The site on the nitrogen fixation protein NifU posed a problem of mixed chemistry. Hydrophobic side chains lay among charged and polar groups on helices and loops, so a binder had to cover a greasy surface without stranding the polar groups beside it.

Target sequence: MGLSKLDQLYRQVILDHSQHPHHYGKLDESTRTIELNNPTCGDVIQLHFLIEDDRITDIRFSGHGCTISKASASMMTDLMVGKTLEEALQLEKQFSLLVQGEEVQDVEELGDAVLLSGVAKFPARIKCATLSWKALEKALAE

Starting 92-residue minibinder: SRERRGILQDIKDMAEEIIRLIRNGASPEEVKQKVEELEVVVVIVAGRHPQLLPVMREVMSLLFEALEPGVTKKELDEILERVAERAEKGMQ

The two are predicted to dock like this:
């Protein structure tokens, strides 16, 4: 094994999010829902939100996608639970900058999603990584 | 360095495994899963070891040539040789 222990840990975190996604599924009652697809790779995501007092109290995702898109959605839902709508939209902006290769202040606020920073070097995978975050942005802009 | 060689050896081995699966007629689903696993490794390495990016891009480009429809077994053997050559050059 040539990967360092830290590289192996990061790999395992990403694979765990993809294989055992956090907050996977739908909500019986939701405040908002959205579906978005990436026509380039065929990934589809559905988000369900429970929003109370301008705060995301629950969020679920479902759909079909590659390993990176599923891991990204799982990381995003972990991050967004408990956030106000303003905080969620700011975190979405920070993630977008990260995967475009731009400098991000306070990058630790992105939690596990920071592990996806390397997608900036593979433009074909940027849309896979961002699909769930763009779906969140569109849903919260309503 | 030892770390550089080890990382590139892992990427080489994973890419060669995928190309051999294609050559041996593995299902598209098994091939797709292995490609996605390699892509996770490549994303991590790109973020933490950016000096390896030129070699990784060459290996991934060769892997995607192997994924094209209609690639013959002889072409896959040639791609395997090129993967080994490019990865080993990067280990120096």
């Amino acid at each position: 094994m040539g990967l360092s222990k830290l590289d192996q840990l990061y790999r395992q975190v990403i694979l765990d999010h993809s294989q055992h996604p956090h907050h996977y599924g739908k909500l019986d009652e939701s405040t908002r829902t959205i579906e978005l697809n990436n026509p380039t790779c065929g990934d589809v995501i559905q988000l369900h939100f429970l929003i109370e007092d301008d705060r995301i109290t629950d969020i679920r995702f479902s759909g079909h996608g590659c390993t990176i898109s599923k891991a990204s959605a799982s990381m995003m839902t972990d991050l967004m639970v408990g956030k106000t709508l303003e905080e969620a939209l700011q975190l979405e902006k920070q993630f977008s900058l990260l995967v475009q290769g731009e400098e991000v202040q306070d990058v630790e606020e992105l939690g596990d999603a920071v592990l996806l920073s390397g997608v900036a070097k593979f433009p074909a995978r940027i849309k896979c990584a961002t699909l769930s975050w763009k779906a969140l942005e569109k849903a919260l802009a309503e | 360095s030892r770390e550089r060689r080890g990382i590139l050896q892992d990427i080489k081995d994973m890419a060669e495994e995928i190309i051999r699966l294609i050559r041996n007629g593995a299902s598209p689903e098994e091939v797709k899963q292995k490609v996605e696993e390699l892509e996770v490794v490549v994303v991590i390495v790109a973020g933490r070891h950016p000096q390896l990016l030129p070699v990784m891009r060459e290996v991934m480009s060769l892997l995607f040539e192997a994924l094209e429809p209609g690639v013959t077994k002889k072409e896959l053997d040639e791609i395997l040789e090129r993967v080994a050559e490019r990865a080993e050059k990067g280990m120096q």

All structures and outcomes described here were predicted by computation at the binding interface, and none was measured.

## V40L and V43I

The V40L/V43I mutant was expected to bind more weakly than the starting design. Binder Leu40 kept target Arg11 and Ile14 but traded Thr67 for Leu15. Binder Ile43 kept target Gly118 and Val119, lost Leu116 and reached Ile68 and Phe122. The extra bulk on helix 2 may have fitted poorly, though neither change was tested alone.

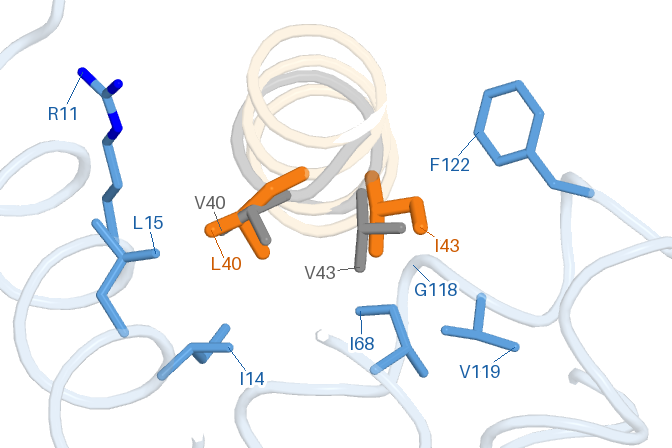
V40L and V43I (old side chains gray, new ones orange) with target residues in blue, including Ile14, Leu15, Ile68 and Phe122. These views use one predicted model apiece and draw its polar contacts as dashes; the text follows the consensus of the predictions, so the two can differ.

## E3V

With E3V applied, binding was predicted to stay about the same. Glu3, on binder helix 1, had been near the like charge of target Asp7, whereas valine made no lasting contact. Any repulsion was probably minor, and the change was not kept.

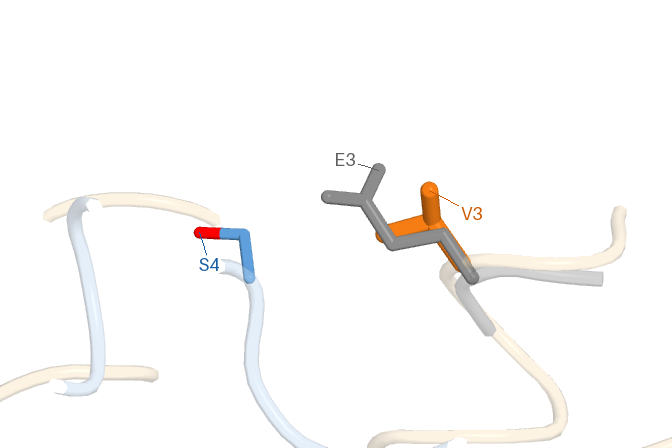
E3V with target Ser4.

## G6Q

The G6Q mutant was predicted to bind less avidly than the starting design. On binder helix 1, Gly6 had only grazed target Gly2, and now both Gln6 and Asp10 rested against it. These added contacts did not explain the decline.

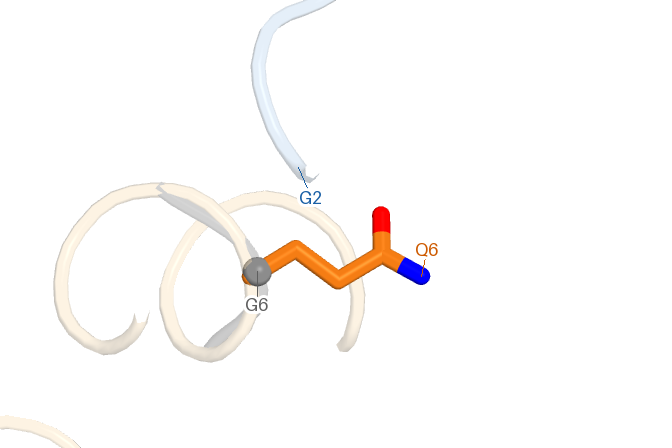
G6Q with target Gly2.

## D10L

The D10L mutant was expected to bind about as tightly as the starting design. Binder Asp10 had hydrogen-bonded to the backbone of target Gly2 and Leu3. Leucine instead lay against Leu3, which lost its contact with binder Val41. The hydrophobic contact may have roughly repaid these losses, and Asp10 stayed.

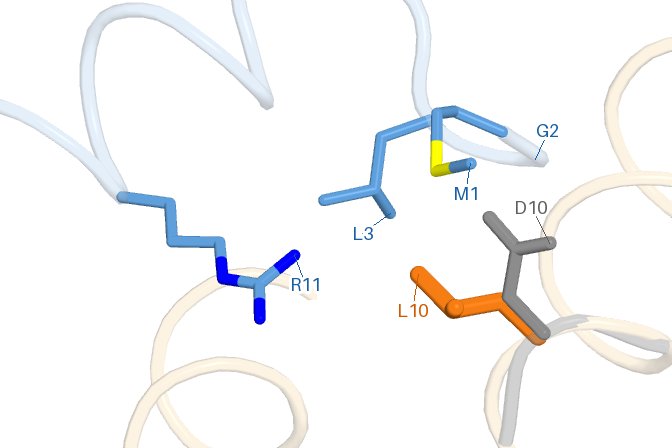
D10L with target Met1, Gly2, Leu3 and Arg11.

## E36L

With E36L applied, predicted binding weakened sharply. Glu36, on binder helix 2, had touched target Cys66 and Thr67 and hydrogen-bonded to both the backbone and side chain of Thr67. Leucine kept only the Cys66 contact. Its side chain cannot form hydrogen bonds, which probably accounted for much of the loss.

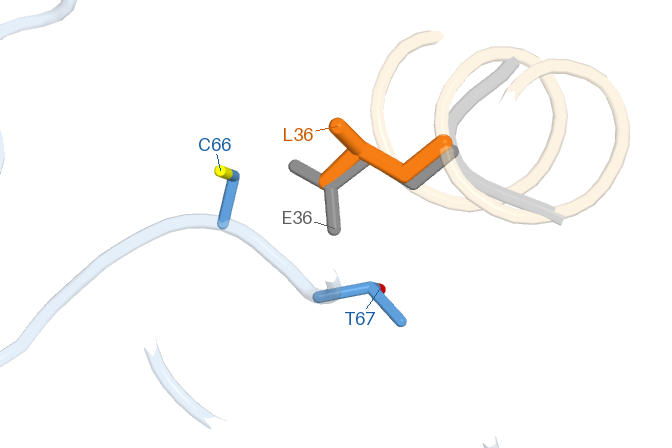
E36L with target Cys66 and Thr67.

## E36Y and E39Q

The E36Y/E39Q mutant was predicted to bind less avidly than the starting design. Binder Tyr36 touched target Cys66 but lacked the bonds to Thr67. Binder Gln39 remained against target Arg125, with a hydrogen bond replacing the salt bridge. Either loss could have contributed.

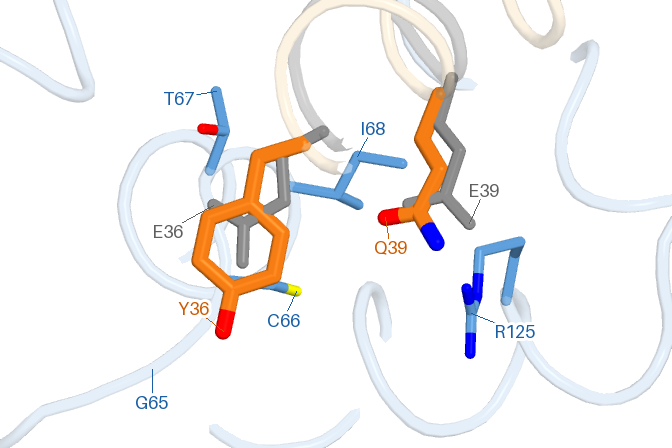
E36Y and E39Q with target residues including Cys66, Thr67 and Arg125.

## L53M

The L53M mutant was expected to bind more tightly than the starting design and became the best design so far. On binder helix 3, Leu53 had touched target Lys121 and Phe122, while methionine touched only Lys121.

Elsewhere, binder Glu39 gained target Phe122, and binder Pro50 gained Lys121. Binder Ala46 exchanged those two target residues for Gly118, and binder Ile7 lost target Leu3. The flexible, unbranched methionine may have let its neighbours settle more comfortably.

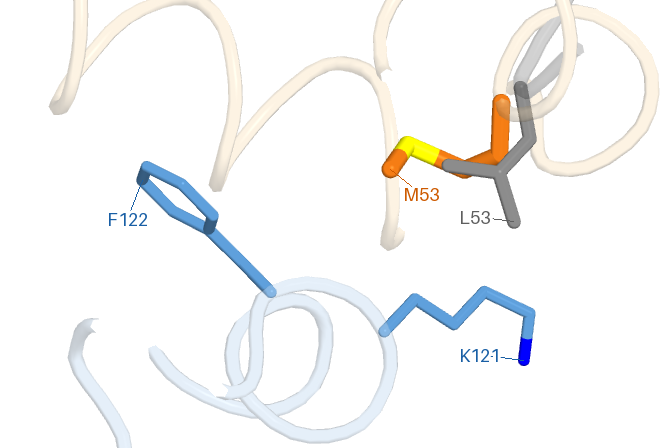
L53M with target Lys121 and Phe122.

## M14L and H49Y

When M14L and H49Y were added to the L53M design, modelled binding weakened. Binder position 14 had no stable target contact in either form. In a binder loop, Tyr49 hydrogen-bonded to target Asp7, as histidine had, and also pressed against it. Binder Val41 gained target Arg11, but binder Arg48 lost its packing against target Leu6 and Asp7. The larger ring may have crowded Arg48, though M14L could also have mattered.

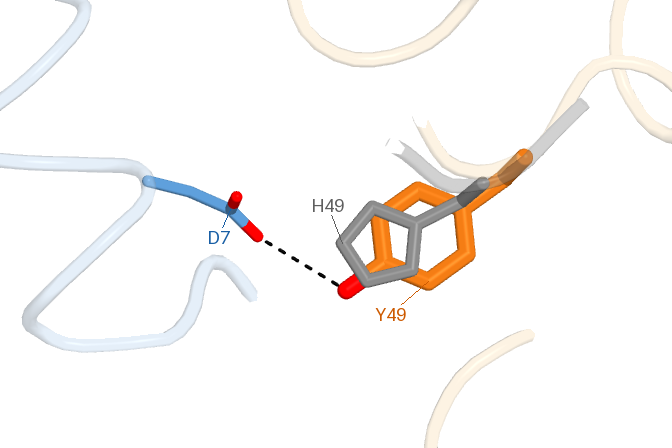
H49Y with target Asp7.

## R48E

The R48E mutant was predicted to bind less avidly than the best design so far. Arg48, at the end of binder helix 2, had lain across target Leu6, Asp7 and Tyr10 and formed a salt bridge with Asp7. Glutamate retained only the Tyr10 packing and put a negative charge near Asp7, probably turning attraction into repulsion.

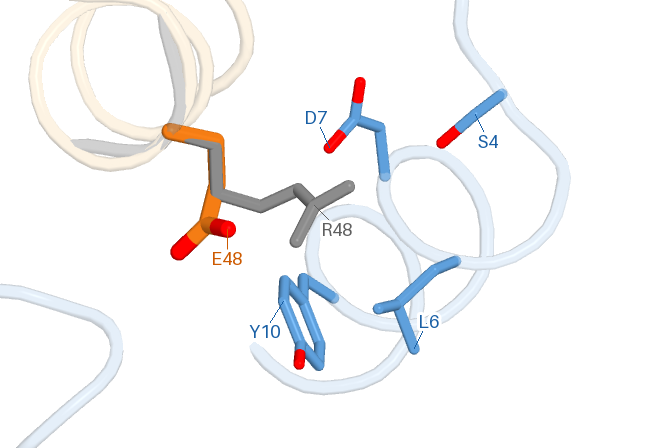
R48E with target Ser4, Leu6, Asp7 and Tyr10.

## E39D and F64N

The E39D/F64N mutant was expected to bind about as tightly as the best design so far. The shorter binder Asp39 preserved the salt bridge to target Arg125 and the contact with Phe122. Binder Asn64 lost the phenylalanine's contact with target Phe122, while binder Ile7 regained target Leu3. The aromatic contact seemed dispensable in this pairing, and neither change was kept.

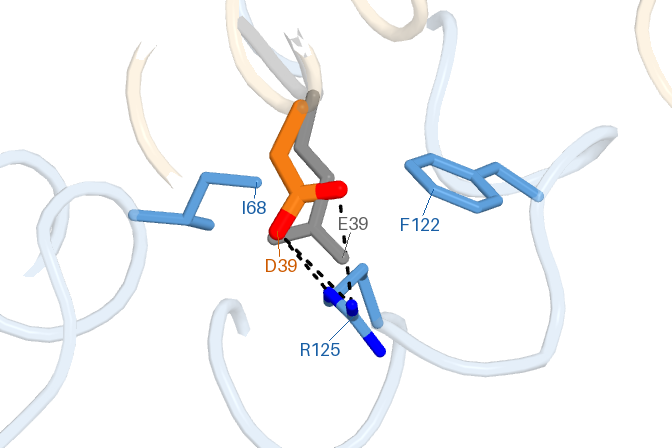
E39D with target Ile68, Phe122 and Arg125.

## A46K and R48Q

With A46K and R48Q applied, predicted binding weakened greatly. The mutant could not be placed reliably on the target, so its contacts were unknown. Previously, binder Ala46 had sat against target Gly118, and binder Arg48 had paired with target Asp7. Lysine may have been too large for that space, and neutral glutamine could not form a salt bridge, but the two effects were not separated.

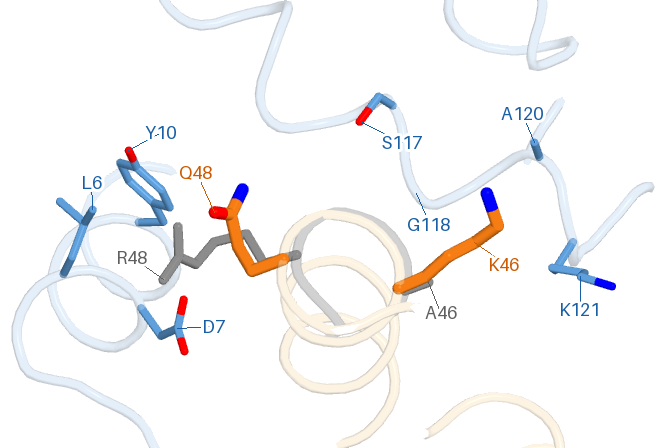
A46K and R48Q with target residues including Asp7, Tyr10, Gly118 and Lys121.

## F64L and D77E

The F64L/D77E mutant was predicted to bind more avidly than the best design so far, and both changes were carried forward with L53M. On binder helix 3, position 64 switched from target Phe122 to Ala124. Position 77, on helix 4, had no stable target contact before or after.

Binder Ile7, Asp10 and Glu37 gained target Leu3, Gly2 and Leu15, respectively, and binder Glu3 was no longer near target Asp7. Binder Glu39 lost target Phe122, and binder Val40 lost target Arg11. Leucine may have allowed a better overall seating, but a contribution from D77E could not be excluded.

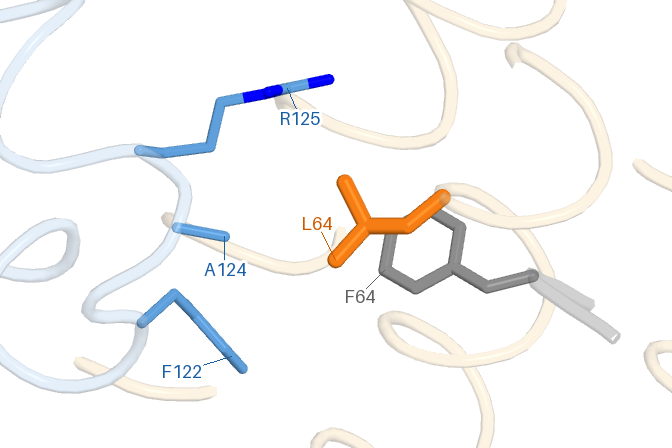
F64L with target Phe122, Ala124 and Arg125.

## E36R and M60Y

The E36R/M60Y mutant was expected to bind more weakly than the best design so far. Binder Arg36 only brushed target Thr67, without glutamate's hydrogen bonds. Binder Tyr60 kept target Phe122 and added packing and a hydrogen bond to Arg125. Binder Glu39, Val42 and Leu64 lost their packing against target Arg125, Phe122 and Ala124, respectively. The missing bonds, crowding by tyrosine, or both could have been responsible.

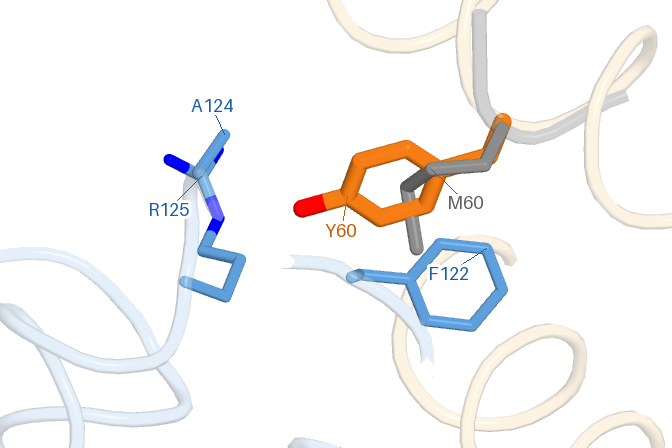
M60Y with target Phe122, Ala124 and Arg125.

## V40A

With V40A applied, computed binding weakened. Binder Val40 had nestled among target Ile14, Leu15 and Thr67, whereas alanine scarcely reached Ile14 and Thr67. Alanine probably left the space underfilled. Since leucine had also fared worse, albeit alongside V43I, valine seemed the best fit of the sizes tried.

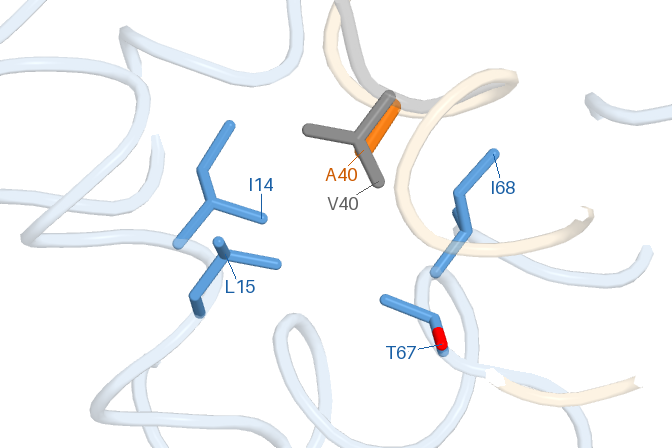
V40A with target Ile14, Leu15, Thr67 and Ile68.

## E36Q

The E36Q mutant was predicted to bind much as the best design so far did, and was not kept. Binder Gln36 retained target Cys66 and both hydrogen bonds to Thr67, although its packing against Thr67 lapsed, as did that of binder Glu39 against target Arg125. Leucine, tyrosine and arginine had all lost those bonds in mutants that fared worse, suggesting that hydrogen bonding mattered more here than negative charge.

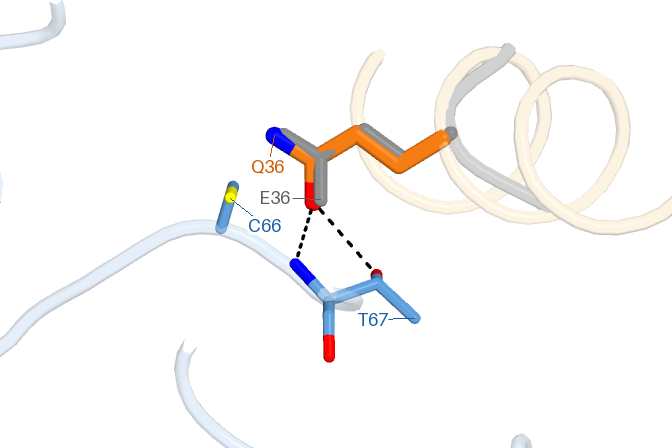
E36Q with target Cys66 and Thr67.

## H49R

The H49R mutant was expected to bind about as tightly as the best design so far. Binder Arg49 formed a salt bridge with target Asp7 in place of histidine's hydrogen bond and packing. Binder Ile7 moved from target Leu3 to Gly2, and binder Asp10 stopped packing against Gly2. With binder Arg48 already paired to Asp7, a second positive charge may have added little, and His49 stayed.

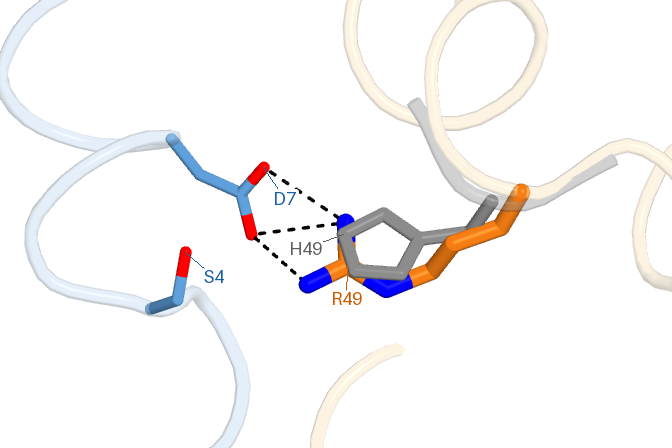
H49R with target Ser4 and Asp7.

## The resulting design

The best design overall carried L53M, F64L and D77E. It was predicted to bind far better than the starting design, with a confidently modelled interface.

Final sequence: SRERRGILQDIKDMAEEIIRLIRNGASPEEVKQKVEELEVVVVIVAGRHPQLMPVMREVMSLLLEALEPGVTKKELEEILERVAERAEKGMQ

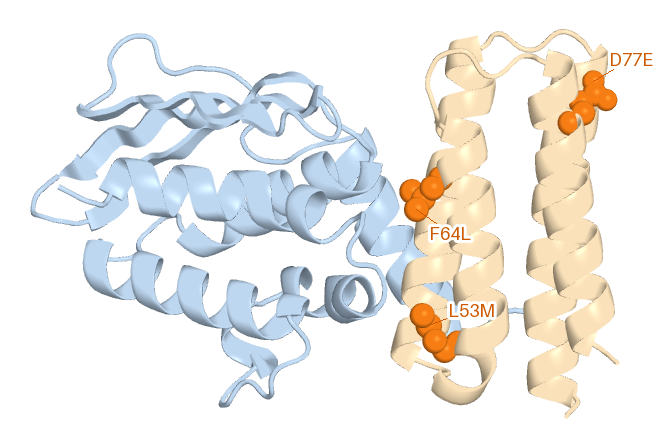
The final complex, with the target pale blue, the binder pale orange and the side chains changed by L53M, F64L and D77E as orange spheres.

## What the target wanted

The predictions favored a binder whose helix 2 presented compact hydrophobic side chains. Val40, Val41 and Ile44 covered the target stretch from Leu3 to Leu15, while Val42, Val43 and Ala46 met the stretch from Gly118 to Phe122. On binder helix 3, Met53, Met60 and Leu64 extended this cover over target Lys121, Phe122 and Ala124.

Around that core, the predictions favored matched polar partners on the binder: glutamate or glutamine at 36 for target Thr67, an acidic residue at 39 for target Arg125, and arginine at 48 with histidine or arginine at 49 for target Asp7. They argued against losing the Thr67 hydrogen bonds, reversing the charge at binder position 48, shrinking Val40 or replacing Gly6 with glutamine. Extra bulk at binder positions 40, 43, 46 and 60, and tyrosine at 49, also looked unfavorable, though that evidence came only from paired changes.